# Sequence changes in a minibinder against a gene product 88 domain protein

The target was a gene product 88 domain-containing protein, possibly a single domain of it.

Target sequence: MTKFIEERPARLLSVGVDSKTVKGSKRGYLTGILYLFPYKSFGFNVCPNAENADCHEPCLNTAGRGRFNQVQAARLRKTWLFHNEREWFMERLFLDIEALQRKAQREGLLPAVRLNGTSDLDWESIRYQGESPMEHSSLTQFYDYTKLPRQVRNKNYHLTFSYSTDTKFQSSVKKAQRLGMNMAVVSDLPIPEAWMGRSVVNGDNDDLRFLDPDNCIVWLKVKGQALGSDSDLIVRAA

Starting 68-residue minibinder: SMEEFIDEFLKAVPEEDRERLEKLIQSYQKNGKLTLNEAETFESIHISYVSPEFYKKYSDDYQKIISN

Predicted complex (target, then binder):
Amino acid sequence: MTKFIEERPARLLSVGVDSKTVKGSKRGYLTGILYLFPYKSFGFNVCPNAENADCHEPCLNTAGRGRFNQVQAARLRKTWLFHNEREWFMERLFLDIEALQRKAQREGLLPAVRLNGTSDLDWESIRYQGESPMEHSSLTQFYDYTKLPRQVRNKNYHLTFSYSTDTKFQSSVKKAQRLGMNMAVVSDLPIPEAWMGRSVVNGDNDDLRFLDPDNCIVWLKVKGQALGSDSDLIVRAA
Amino acid sequence: SMEEFIDEFLKAVPEEDRERLEKLIQSYQKNGKLTLNEAETFESIHISYVSPEFYKKYSDDYQKIISN
Repeated sequence: MTKFIEERPARLLSVGVDSKTVKGSKRGYLTGILYLFPYKSFGFNVCPNAENADCHEPCLNTAGRGRFNQVQAARLRKTWLFHNEREWFMERLFLDIEALQRKAQREGLLPAVRLNGTSDLDWESIRYQGESPMEHSSLTQFYDYTKLPRQVRNKNYHLTFSYSTDTKFQSSVKKAQRLGMNMAVVSDLPIPEAWMGRSVVNGDNDDLRFLDPDNCIVWLKVKGQALGSDSDLIVRAA
Repeated sequence: SMEEFIDEFLKAVPEEDRERLEKLIQSYQKNGKLTLNEAETFESIHISYVSPEFYKKYSDDYQKIISN
């Protein structure tokens, strides 16, 4: 529909959607995920190919061309609102996190939130009425993967660095190591006993990275759309 | 065909997630569409377990289910 990008959704967080976060309920967590539209396509190589997202796609006053399914359209709407109606977006986000907290409590679970489901924003620097999401909702555990190595400023936020073989990221890998960040490695190799001088844990059972040991490597098996990929994110045999 | 896509997709998904996928398929067959939350779940399972070659073979069937 031509106006769908400007419509305000009833909720921003997706709950019970991701297979790994559904598994997390067996460990006592209810997880909500914020999915924005990834400008550099994540996982839909055949969908964004033709039209090549450029910066004007979030302004979808052009009629829907049938190129975006309802999931992609919803993510585009959230992204447009984040950039163009930031105050509304942040207020809605805070309300959704509060609702997740209440739902978790009713179900005997602990609330967890991934704000970067398909993005890599520095959420601790994004404030609404003087507070980041982590400061506003101190009883919720936040966590994300990132390619932006840094120390977190809030005790309820956990970052795992996303390892890449790409030479552009060598300085970032070194910085993540200096900071003692856990590092996630996606690989088709068997889980090693050690990697880069650090212990290795199996990350395939769930997505609750904040429960991992400190200073570890999280080993993630290549699956699904990543099978057969030539991505520099994937560690392969030499 | 849509029937072939559904059968092969169910085979590609591990047993632990197959029940979730079956419920989504039943919802689609009953209602002719998925809700947004159901479509998000359907996509999450698809991305997690379906190879690029599989997607290419059944892309039209996949998009019919997820596009509403």

The target's site comprised a loop and helix from S14 to K23, a mostly helical stretch from N69 to K78, and the region around G224 and Q225. Binder helix 3 reached across these patches, flanked by contacts from helices 2 and 4. All structures were computed, and each change's effect was inferred from a model's scoring of the interface rather than measured.

Each candidate was made from the parent, the best design up to that point. Changed positions always refer to the binder.

## Candidate 1

Changing N to H at position 37 and T to I at position 41 increased predicted affinity. Both lay in helix 3. H37, like the asparagine, only grazed target V15 and V17, whereas I41 turned a marginal contact into packing against target V17. A larger nonpolar side chain plausibly suited that valine, although neither change was tested alone. This became the parent.

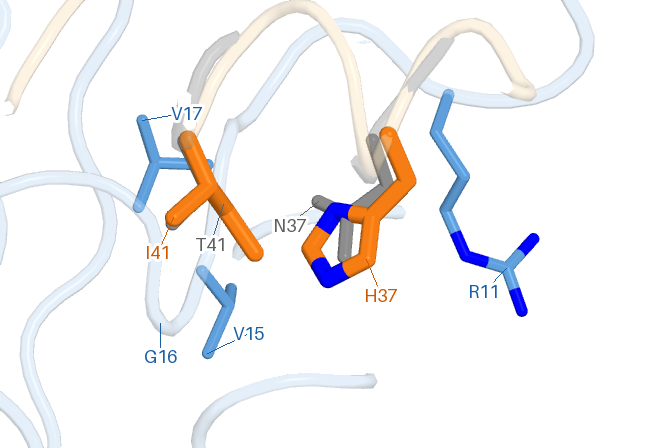
N to H at position 37 and T to I at position 41 near target V15, G16 and V17, with old side chains gray, new ones orange and target residues blue. Here and below, any dashes link polar atoms that lie close in one sampled model; the text goes by what most predictions agree on, which may be fewer bonds.

## Candidate 2

R to L at position 20 was predicted to diminish binding sharply. From helix 2, R20 had hydrogen-bonded to target S19 and the backbone of target G16 and V17. Leucine's side chain cannot donate such bonds, which probably explained why the binder could no longer be placed reliably. The parent stayed.

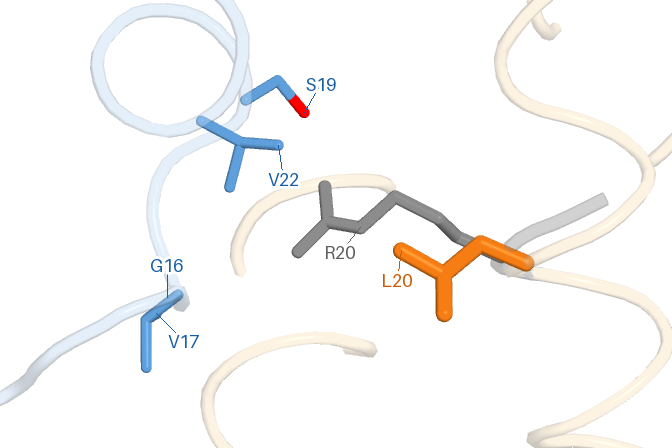
R to L at position 20, overlaid on the parent's pose beside target G16, V17 and S19.

## Candidate 3

With A to Q at position 39, E to Q at position 43 and P to T at position 52, predicted affinity decreased steeply. In the parent, A39 had rested against target Q70, P52 against target Q225, and E43 against target V71 while forming a salt bridge with target R75. No dependable pose emerged. Crowding at position 39 or the lost charge could have contributed, and the set was dropped.

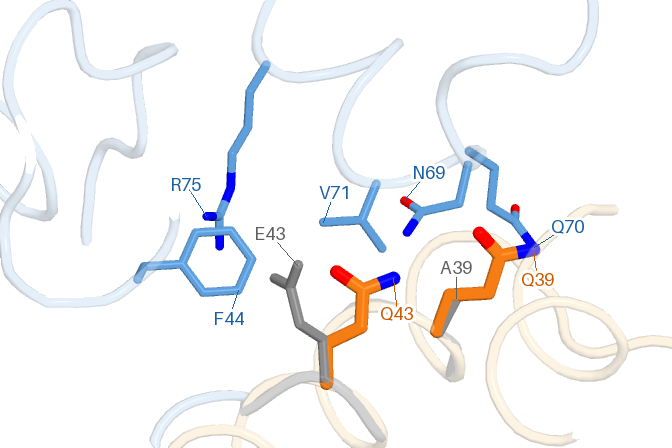
E to Q at position 43 and A to Q at position 39, overlaid on the parent's pose near target Q70, V71 and R75.

## Candidate 4

P to K at position 52, Y to F at position 55 and Q to H at position 63 left predicted affinity about level. Along helix 4, K52 gave up proline's packing on target Q225, F55 still only brushed that residue, and H63 lost a faint contact with target N69. These contacts appeared to matter little in combination. The parent was retained.

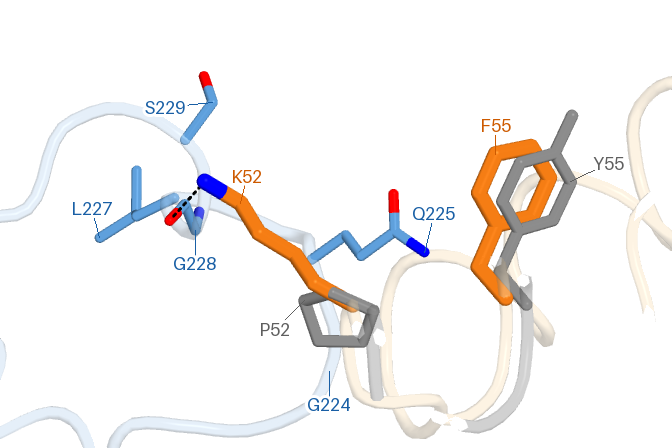
P to K at position 52 and Y to F at position 55 near target Q225 and S229.

## Candidate 5

The combination of L to K at position 34, Y to D at position 49 and N to A at position 68 was far inferior by the score. Target Q70 had held a hydrogen bond to the binder's L34 backbone and packed against its terminal N68. Binder Y49 had skimmed target S19, K23, K223 and G224. Without a trustworthy new pose, the cause remained unresolved, and nothing was kept.

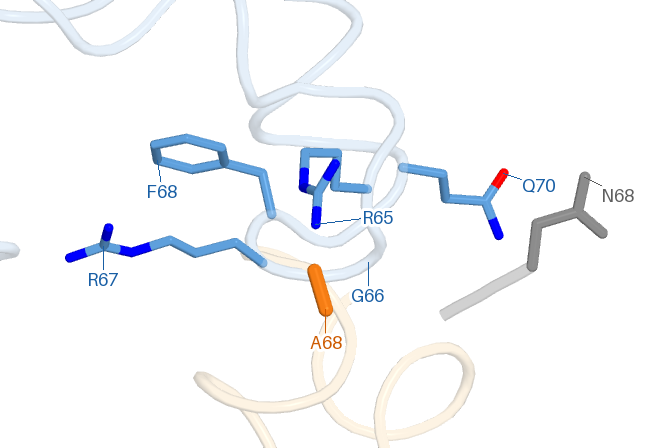
N to A at position 68, overlaid on the parent's pose near target R67, F68 and Q70.

## Candidate 6

R to E at position 20 was expected to hurt binding severely. The modelled placement became uncertain, as with leucine. Glutamate is polar, but it reverses the charge and accepts hydrogen bonds where arginine donates them, so it probably could not engage the backbone of target G16 and V17 in the same way. The parent stood.

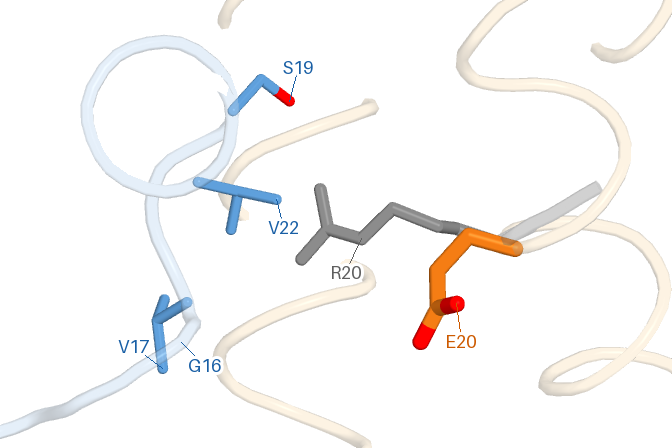
R to E at position 20, overlaid on the parent's pose beside target G16, V17 and S19.

## Candidate 7

After L to F at position 36, P to L at position 52 and I to V at position 66, predicted affinity decreased. F36 still lay against target Q70, V71 and A74 but lost its backbone hydrogen bond to Q70. The shorter V66 no longer reached target V71, and L52 only grazed target G224 and Q225. Binder I47 and V50 also lost backbone bonds to target Q225, suggesting a looser fit overall. The changes were discarded.

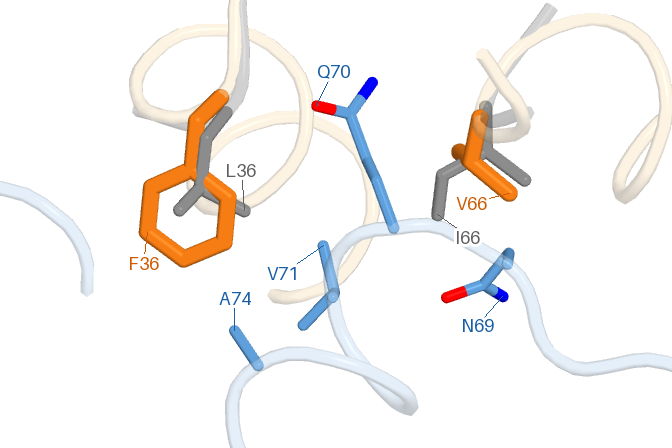
L to F at position 36 and I to V at position 66 near target N69, Q70, V71 and A74.

## Candidate 8

A to F at position 39 with E to P at position 40 was predicted to diminish binding greatly. A39 had fitted against target Q70, while E40 had hydrogen-bonded to target S14 and leaned on target V17 and V71. The candidate had no credible pose and was set aside. Proline may have distorted helix 3 besides removing that bond, or phenylalanine may have been too bulky.

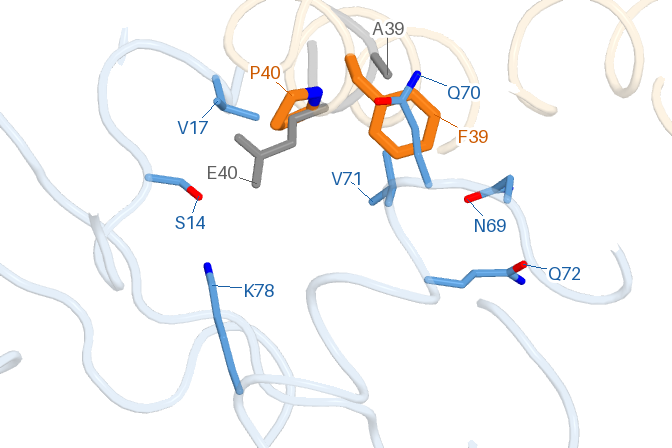
E to P at position 40 and A to F at position 39, overlaid on the parent's pose near target S14, V17, Q70 and V71.

## Candidate 9

Changing R to H at position 20, L to V at position 34 and I to Y at position 66 brought a large decrease in predicted affinity. The binder's placement was unreliable. Histidine may have been too short to reproduce arginine's hydrogen bonds, but binder L34 and I66 had both bonded to target Q70 through their backbones, so disruption there was also possible. The parent remained.

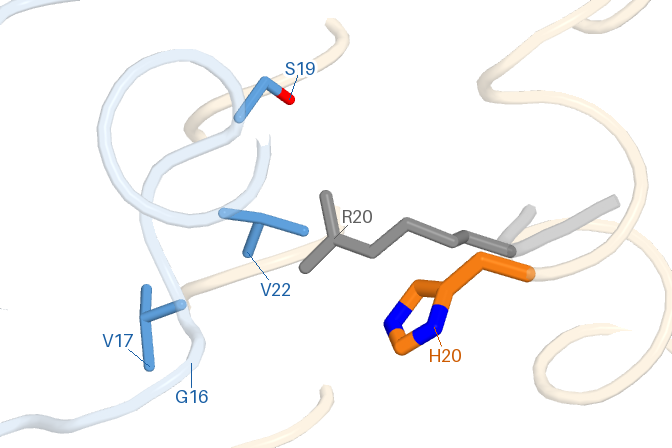
R to H at position 20, overlaid on the parent's pose beside target G16, V17 and S19.

## Candidate 10

I to N at position 47 was predicted to boost binding. Late in helix 3, N47 kept both the packing and the backbone-to-backbone hydrogen bond with target Q225, while binder E43 lost its packing on target V71. The contacts did not explain the gain, although an amide might suit the neighbouring glutamine better than a hydrocarbon does. This candidate became the parent.

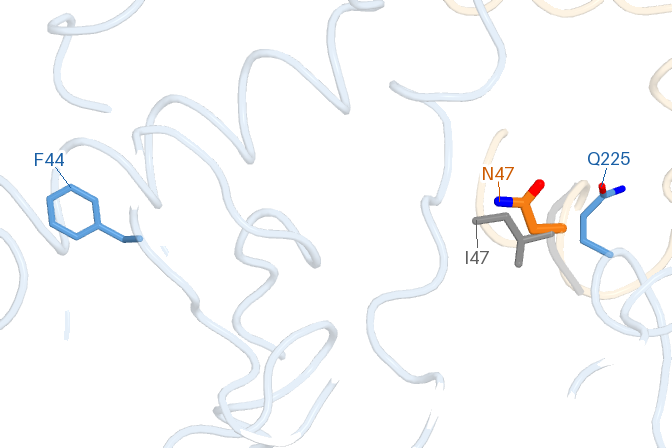
I to N at position 47 near target F44 and Q225.

## Candidate 11

R to E at position 20, A to P at position 39 and E to D at position 43 were together comparable to the parent by the score. The binder, however, adopted a different pose. E20 and P39 had no consistent target contacts, and D43 brushed target S41 instead of pairing with target R75. The tie therefore did not show that the original interface tolerated these changes, and they were not carried forward.

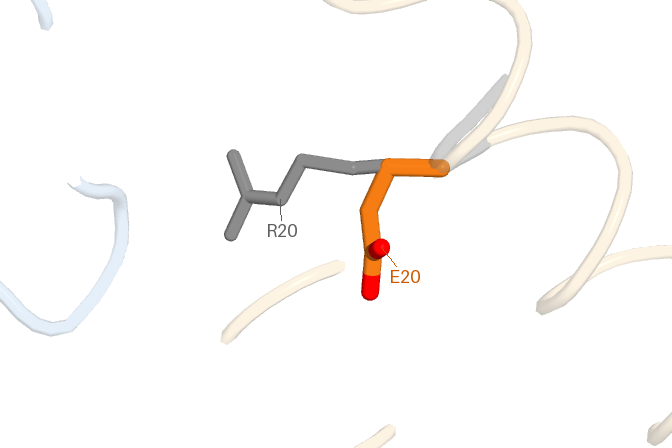
R to E at position 20, with the parent overlaid on the new pose and no target residue close enough to draw.

## Candidate 12

P to K at position 52, on its own, made no appreciable difference to predicted affinity. K52 lay against target Q225 as proline had, perhaps using the nonpolar stem of its side chain. Binder S48 gained a backbone bond with target G224, and binder S51 met target L227, without net benefit. The parent kept its proline.

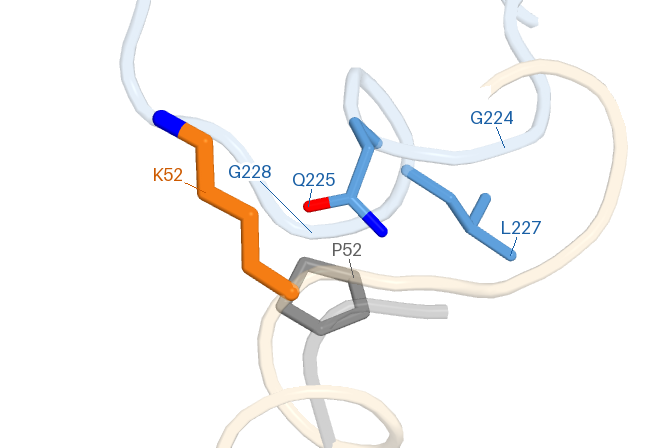
P to K at position 52 near target G224, Q225 and L227.

## Candidate 13

L to I at position 36, A to W at position 39 and Y to V at position 55 were expected to hurt binding substantially. I36 still touched target Q70 but lost its backbone bond there and its packing on target V71 and A74. W39 lay against target R67 and F68 instead of Q70, while V55 stayed peripheral. Binder F42 and E43 also met target F68, and binder L34 and S51 lost backbone bonds to target Q70 and Q225, respectively. The new packing seemed to come at the cost of the original fit, and the parent was kept.

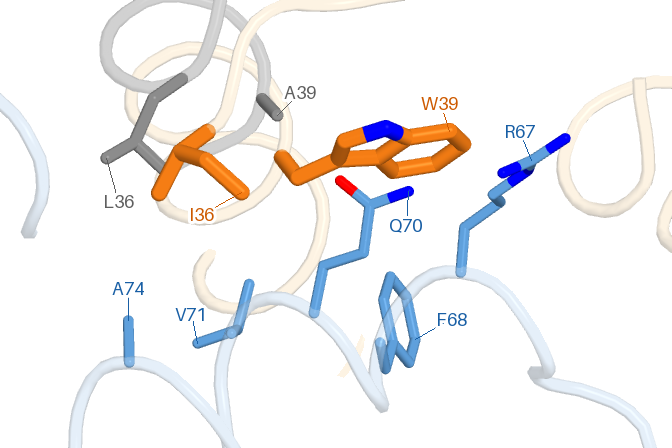
L to I at position 36 and A to W at position 39 near target R67, F68, Q70 and V71.

## Candidate 14

With E to D at position 43, S to E at position 48 and I to L at position 66, the design was superior by the score. Where S48 had made only slight contact, E48 formed a salt bridge and packed with target K223, hydrogen-bonded to target S19, and paired backbones with target G224. D43 exchanged the salt bridge to target R75 for packing on target V71. L66 stayed against target N69 and bonded to the backbone of target Q70, though it lost target V71, as did binder L36 and E40. The acid at position 48 offered a plausible but unisolated explanation. All the changes entered the parent.

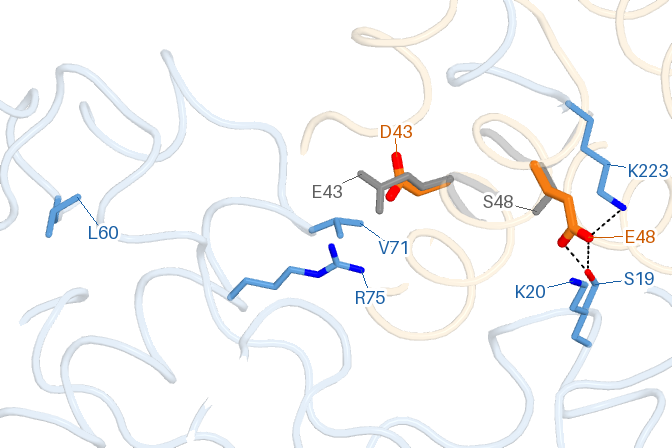
S to E at position 48 and E to D at position 43 near target S19, V71, R75 and K223.

## Candidate 15

R to I at position 20 and E to L at position 40 decreased predicted affinity sharply. I20 lost arginine's bonds to the backbone of target G16 and V17. L40 nestled against target V17 and V71 but could not hydrogen-bond to target S14. Binder S44 traded packing on target V17 for a bond to the backbone of target S19. Nonpolar contact apparently did not replace the polar anchors, and the pair was dropped.

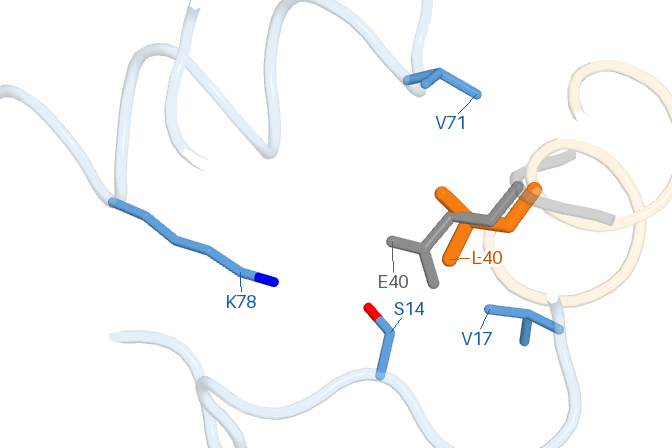
E to L at position 40 near target S14, V17 and V71.

## Candidate 16

E to F at position 16 was expected neither to help nor to hurt noticeably. In helix 2, F16 gave up the salt bridge with target K23 but lay against both that lysine and target V22. Binder E48 lost its hydrogen bond to target S19. Added packing may have offset the polar losses, and the parent stayed.

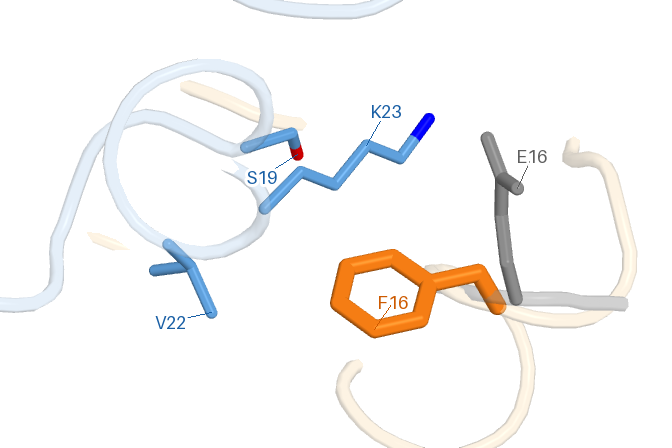
E to F at position 16 near target S19, V22 and K23.

## The final design and what the target wants

Candidate 14 was the best design, far superior to the start by the score and with a confidently predicted interface. It carried H37, I41, D43, N47, E48 and L66.

Final sequence: SMEEFIDEFLKAVPEEDRERLEKLIQSYQKNGKLTLHEAEIFDSIHNEYVSPEFYKKYSDDYQKILSN

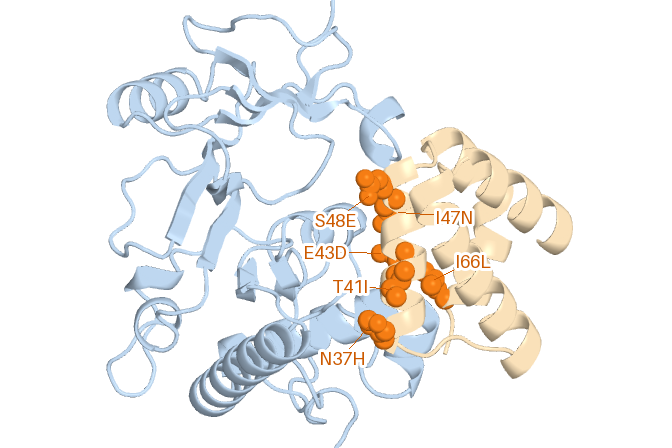
The final complex, with the target pale blue, the binder pale orange and side chains that differ from the start as orange spheres.

The predictions favored a binder with helix 3 across the site and arginine at position 20 bonding to the backbone of target G16 and V17. Along that helix, they favored leucine at 36 and a small alanine at 39 against target Q70, glutamate at 40 for target S14, nonpolar isoleucine at 41 for target V17, asparagine at 47 beside target Q225, and glutamate at 48 for target K223. Of these preferences, only those at 20 and 47 were isolated by single changes. Backbone hydrogen bonds completed the modelled interface, from binder positions 34, 36 and 66 to target Q70 and from 47, 48, 50 and 51 to target G224 and Q225.

Binder position 16 tolerated phenylalanine, 52 tolerated lysine, and 43 held either acid in well-ranked designs. The predictions argued against replacing R20, which was very costly except in a candidate that adopted another pose. They also disfavored combinations that put a large side chain at 39, removed the glutamate at 40, or loosened the backbone bonds to both target Q70 and Q225.